Biochemist: The target is a SHOCT domain-containing protein from Lachnospiraceae, and the design is a 69-residue minibinder.

Target: MRKDTMEALEKFQVRTFGNKKSIERVEGMLWDTEKVLFITPTNAVIHSVNTGKKEKLPGVAAVTNQRVIFSYKAAFTESTEMISLPEIRSVESTGNGLTGGTIRIHAMAKTLEILVTYKKETMQAIQNLIYKAIDDCRNAGNSSSGQRENNLEQIEKLHDFLKQGIITEEEFQAKKKQLLGL

Starting design: QEPPSRRERAGARYYIESIRDDIREGLRKIRRAGGRNARRLLRQLRDDIRWALRELAKRHPNVVREALQ

The two are predicted to dock like this:
């Protein structure tokens, strides 16, 4: 398990027993420069805006310095949802002591609802962490020309991820445009 | 009460195997430890197993219900 993952788990006091395998699988999806900011095993509701369909799955949710990931794995089925931080339009936190807490992440094509422990300070910290990560991601995209040369190396690595099926074609094109300044 | 779907069974199986892997790791830690550390780690492992079984029942209620019949 990565050091940044362990620090994030400790910071938010997340119980991981019975989920270490699933957490490590999500770590295998991360880019070299990606850092885990928040991660938890949890149930999530994935709402497709285009179809109105909702799907509730048990899995692992992660917030990194580049995206939000939700991953569910079973013996013959795998479902992974990824939302690039710039795609996020808003983040809400709601809940009560009876039903638990919900962090709702709204993007253009989908809404991701993550169940969390109802503690007001913890939910606010997660919400603030996501907004800060969005701001940091947008500011990093305005980097200088020296960063442009590193971005070309990153584009080559993105292409390898696409070939390996780690990212989708849509994700590849979006990140490529970002790295090229287009 | 509805029987578990194929998808529910596969998800429960995957989660049960993940619990088993973490139990094995806990047992390895206890074996390496001695004295008070081994006793402390044993209590921690027991609490973790109890918690994980409750979580299994929340995530896969139909699978757990079928297994108890």

How does the binder sit?

Structural biologist: Every structure and binding effect here is a prediction, not a measurement. Two binder helices lie against the target loop running from Arg15 to Asn19. The binder's Asp22, Ile23, Leu45, Asp48, Ile49, Trp51 and Ala52 surround the target's Phe17. Binder Arg7 and Asp48 form salt bridges with target Glu55 and Arg15, respectively.

Biochemist: What does Y14I do, in the first helix?

Structural biologist: Binder Tyr14 rests against the target's Lys21, Lys73 and Ala74. With isoleucine, predicted binding is reduced. Of those partners only Ala74 remains, probably because the shorter, branched side chain lacks the ring's reach. We keep the start as the working design.

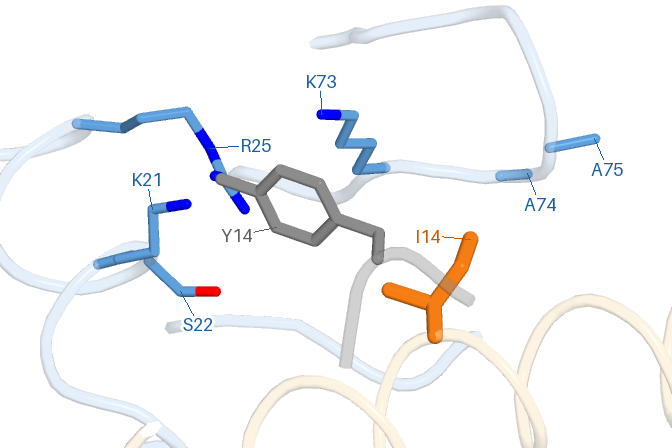
Y14I near target Lys21, Lys73 and Ala74, with the old side chain gray, the new one orange and target residues blue. Each close-up shows one of several predicted models, with close polar atoms joined by dashes; some don't hold up in repeat predictions, and the text doesn't count them.

Biochemist: And I49H, in the second helix?

Structural biologist: Binder Ile49 packs against target Phe17. The edit is predicted to be severely damaging, and the mutant has no reliable pose. A polar imidazole may be a poor fit for this hydrophobic cluster.

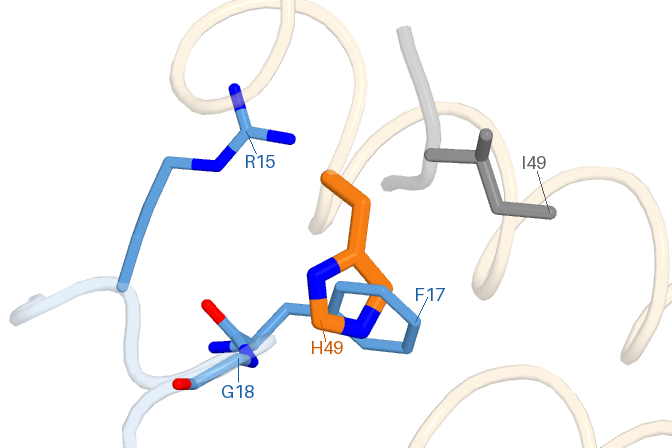
I49H, overlaid on the earlier design's pose, near target Arg15, Phe17 and Gly18.

Biochemist: What about Y14V?

Structural biologist: This again replaces the ring lying on target Lys21, Lys73 and Ala74. Predicted affinity decreases. Like isoleucine, valine reaches only Ala74, and a new salt bridge from binder Asp21 to target Lys21 apparently cannot compensate.

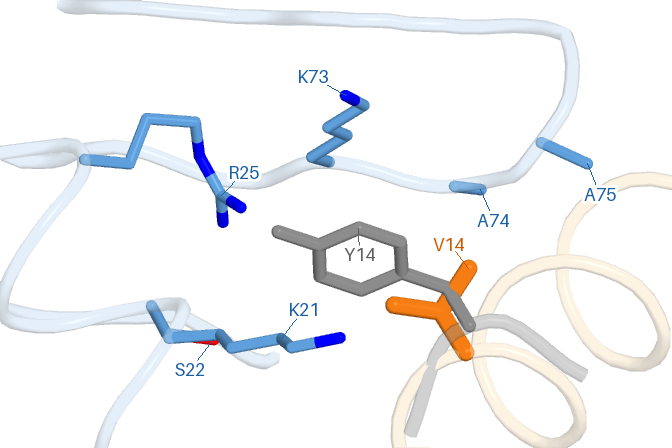
Y14V near target Lys21, Lys73 and Ala74.

Biochemist: How does R7V/Y14P fare?

Structural biologist: It removes that same ring along with binder Arg7, the partner of target Glu55. Predicted binding is greatly reduced, with no dependable placement of the binder. Valine cannot form a salt bridge, and proline may disrupt the first helix, but their effects can't be separated.

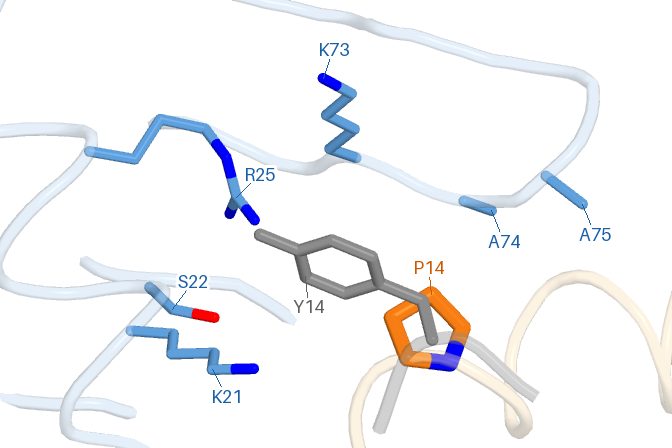
Y14P near target Lys21, Lys73 and Ala74.

Biochemist: What happens with A57P?

Structural biologist: Binder Ala57, late in the second helix, makes no consistent target contact. The edit is predicted to be advantageous, and this mutant becomes the working design. Proline makes none either, though binder Arg7 now packs against target Tyr72. The helix end may be reshaped, but local contacts don't explain the gain.

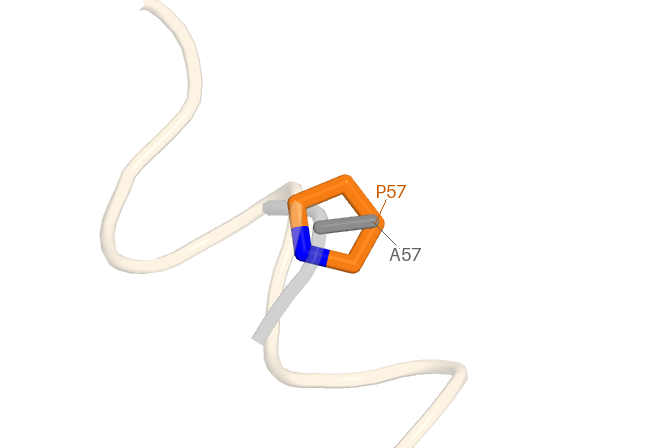
A57P, with no target residue close enough to draw.

Biochemist: And S18N/I19V, in the first helix?

Structural biologist: Binder Ser18 hydrogen-bonds to the backbone of target Gly18, and binder Ile19 leans on that glycine. Predicted affinity increases, so both edits join the working design. Asn18 packs on the glycine, while Val19 only grazes it and target Phe17. Binder Arg7 gains contacts with target Glu55, Leu57 and Ser79, suggesting a shift in seating that neither edit can claim alone.

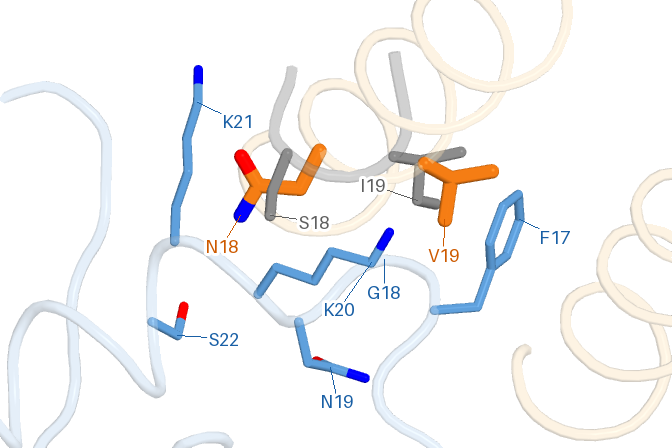
S18N/I19V near target Phe17, Gly18 and Asn19.

Biochemist: What does R7Y/W51Y do?

Structural biologist: Binder Arg7 now engages target Glu55, Leu57, Tyr72 and Ser79, while binder Trp51 covers target Arg15 and Phe17. Predicted affinity decreases sharply. Tyr7 touches target Tyr72 and Thr77 but offers no salt bridge, and the smaller Tyr51 keeps only Arg15. Either loss could be responsible.

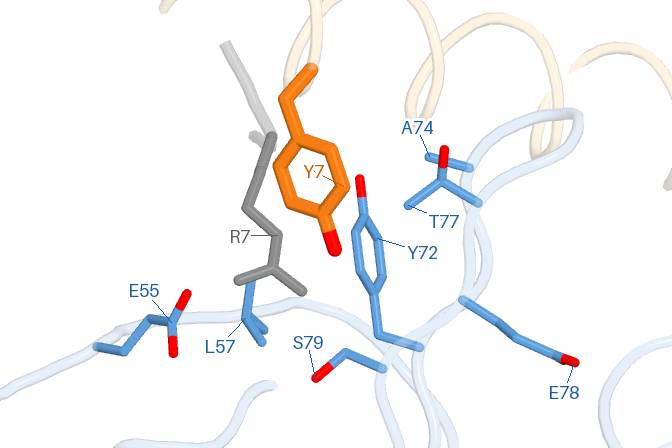
R7Y near target Glu55, Leu57, Tyr72 and Thr77.

Biochemist: How about G11M/D22E?

Structural biologist: Binder Gly11 brushes target Pro58, Tyr72 and Ala74. Binder Asp22 lies against target Phe17 and Lys20 and hydrogen-bonds to the Gly18 backbone. Predicted binding is essentially unchanged, so neither edit is kept. Met11 packs against target Leu57, Pro58, Tyr72 and Ala74, and Glu22 bonds to the target backbone from Gly18 to Lys20. Binder Arg7 loses contacts, however, perhaps offsetting those gains.

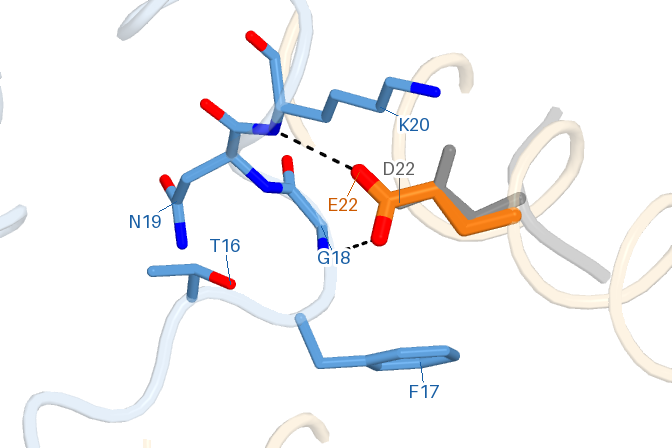
D22E beside the target's Phe17, Gly18, Asn19 and Lys20.

Biochemist: And R7N/V19A?

Structural biologist: Binder Arg7 has its network around target Glu55, whereas binder Val19 just skims target Phe17 and Gly18. The pair is predicted to be highly damaging. Asn7 retains only a hydrogen bond involving target Tyr72, and Ala19 packs on Phe17. The binder's salt bridges to target Glu55 and Arg15 both vanish, a plausible cause, though neither edit is isolated.

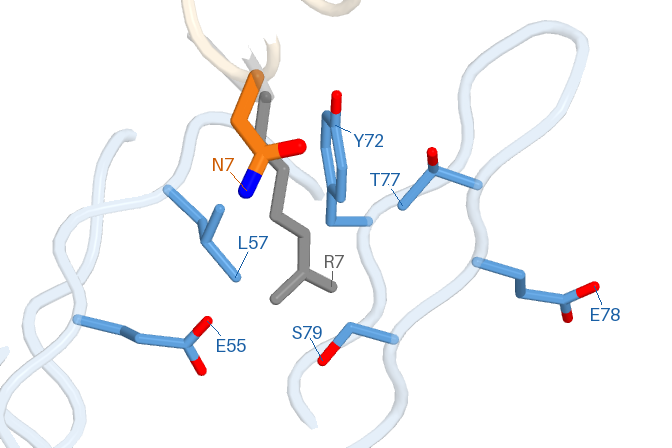
R7N near target Glu55, Leu57, Tyr72 and Ser79.

Biochemist: What comes of D47S/H60Y?

Structural biologist: Binder Asp47, in the second helix, hardly meets target Arg15, and binder His60, in the following loop, rests on target Pro58. Predicted binding is improved, and the working design takes both edits. Ser47 hydrogen-bonds to Arg15, and Tyr60 stays on Pro58. Serine may fit the arginine better, or the larger ring may suit proline's nonpolar face; either could contribute.

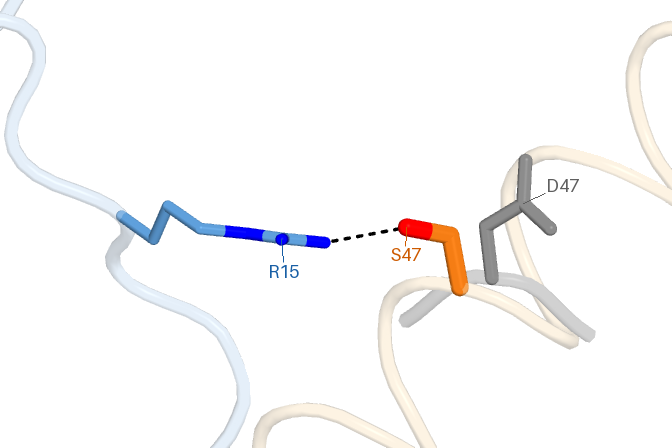
D47S beside target Arg15.

Biochemist: What about Y15D, in the first helix?

Structural biologist: Binder Tyr15 lies over target Gly18 and Asn19. Here predicted affinity decreases steeply. Aspartate makes only glancing contact with target Gly18 and Pro58. Glycine leaves the backbone open to a flat ring, which a short, charged side chain probably cannot replace.

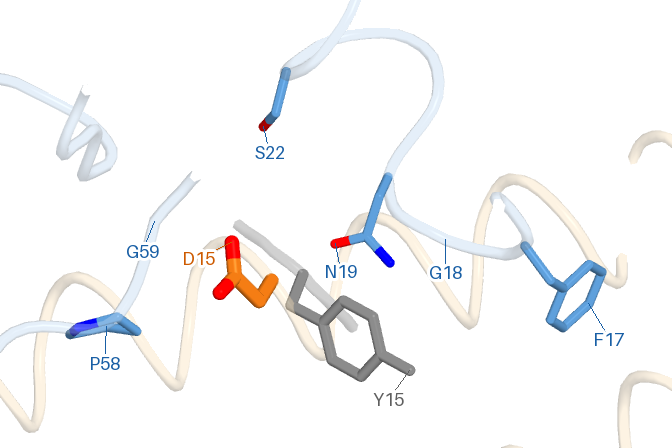
Y15D near target Gly18, Asn19 and Pro58.

Biochemist: And L45N/I49L?

Structural biologist: Both binder residues, Leu45 and Ile49, press against target Phe17. Predicted binding is much reduced. Asn45 has no lasting target contact, and Leu49 scarcely reaches the ring. The pocket around Phe17 seems to loosen, whether through polarity at 45, altered shape at 49, or both.

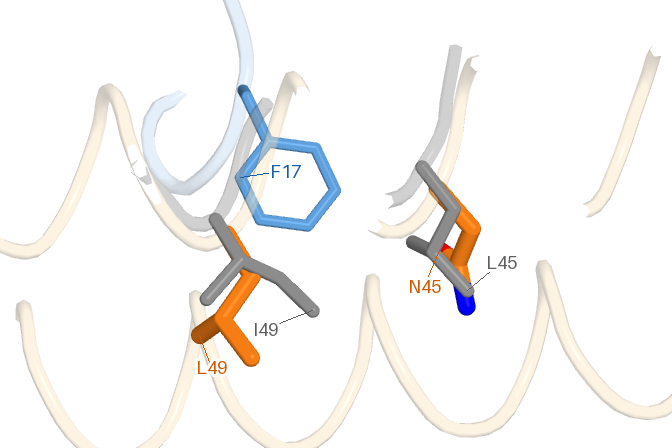
L45N/I49L around target Phe17.

Biochemist: How does N18S/R59F do?

Structural biologist: Binder Asn18 sits on target Gly18. Binder Arg59, ending the second helix, packs against target Pro41 and Thr42 and hydrogen-bonds to Asn43 and the Gly59 backbone. The combination is predicted to be very damaging. Ser18 still touches Gly18, and Phe59 packs on the target strands but makes no hydrogen bonds. Losing those may matter, although binder Tyr14 also leaves target Ala74 and Ala75, and the edits are confounded.

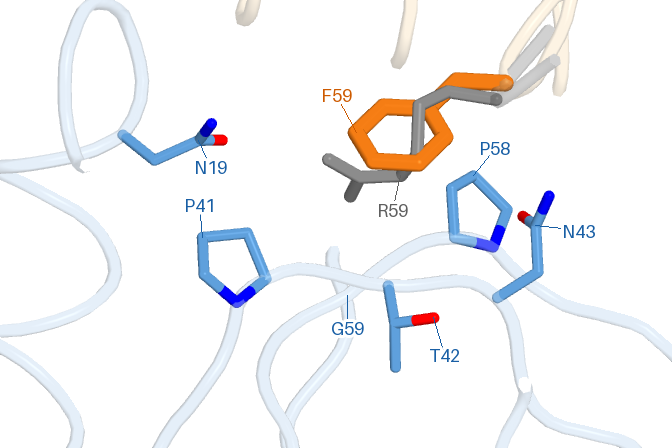
R59F near target Pro41, Thr42, Asn43 and Gly59.

Biochemist: What about D21Q/R54Q?

Structural biologist: Binder Asp21 forms a salt bridge with target Lys21, while binder Arg54 sits near the like-charged target Arg15. The pair is predicted to be tolerated, without a clear gain, so the working design stands. Gln21 hydrogen-bonds to the lysine, and Gln54 makes no regular target contact. Lost attraction and relieved repulsion may cancel, or both may matter little.

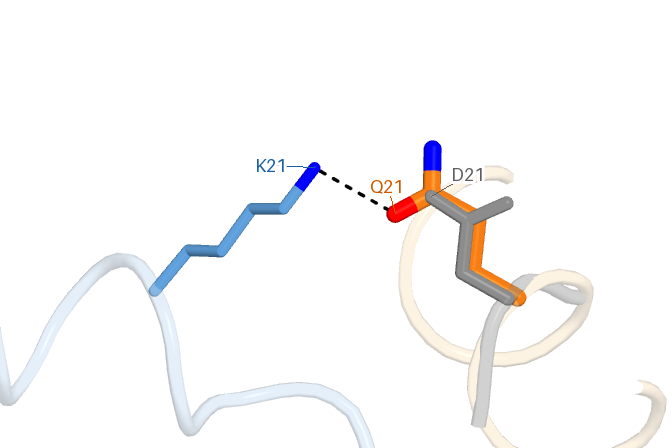
D21Q beside target Lys21.

Biochemist: And R7I/D22Y?

Structural biologist: Binder Arg7 engages target Glu55, Leu57 and Tyr72, and binder Asp22 meets target Phe17, Gly18 and Lys20. Predicted affinity decreases drastically, and no trustworthy pose emerges. Isoleucine cannot pair with Glu55, and tyrosine may crowd the target loop, but the blame can't be divided.

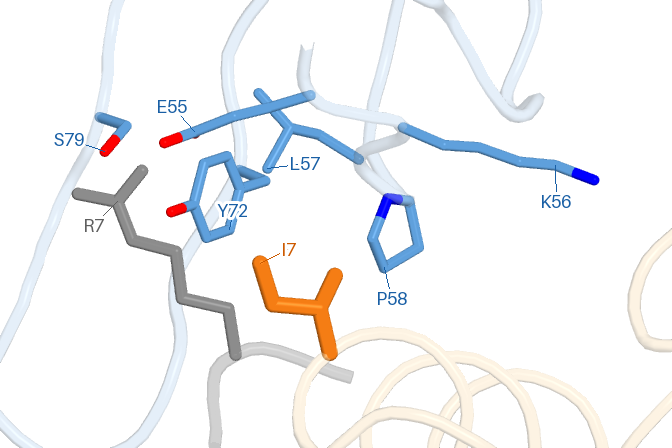
R7I near target Glu55, Leu57 and Tyr72.

Biochemist: Which design is best overall?

Structural biologist: The working design, carrying S18N/I19V/D47S/A57P/H60Y. Its predicted binding is greatly improved over the start, and its interface is modelled with confidence.

Final design: QEPPSRRERAGARYYIENVRDDIREGLRKIRRAGGRNARRLLRQLRSDIRWALRELPKRYPNVVREALQ

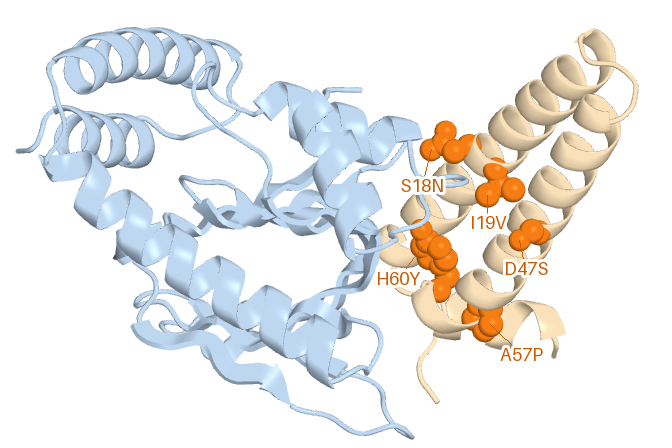
The final complex, with the target pale blue, the binder pale orange and side chains that differ from the start as orange spheres.

Biochemist: So what does this target want from a binder?

Structural biologist: The predictions favor a hydrophobic pocket for target Phe17, built from binder Ile23, Leu45, Ile49 and Trp51. They favor tyrosines at binder position 14, against the target's Lys73 to Ala75, and at 15, over its Gly18 and Asn19.

Around that core they favor polar partners: binder Arg7 for target Glu55, Ser47 and Asp48 for target Arg15, an acidic residue at 22 for the target loop's backbone, and Arg59 for target Asn43 and Gly59. Support for these comes from contacts and paired edits, as it does for binder Asn18, Val19 and Tyr60. Binder Pro57 helps on its own, apparently indirectly.

The predictions argue against polar residues in the Phe17 pocket, small branched residues at binder position 14, and aspartate at 15. Every mutant lacking Arg7 fares far worse, though each carries another edit. Extra contacts alone, as with G11M/D22E, need not raise predicted affinity.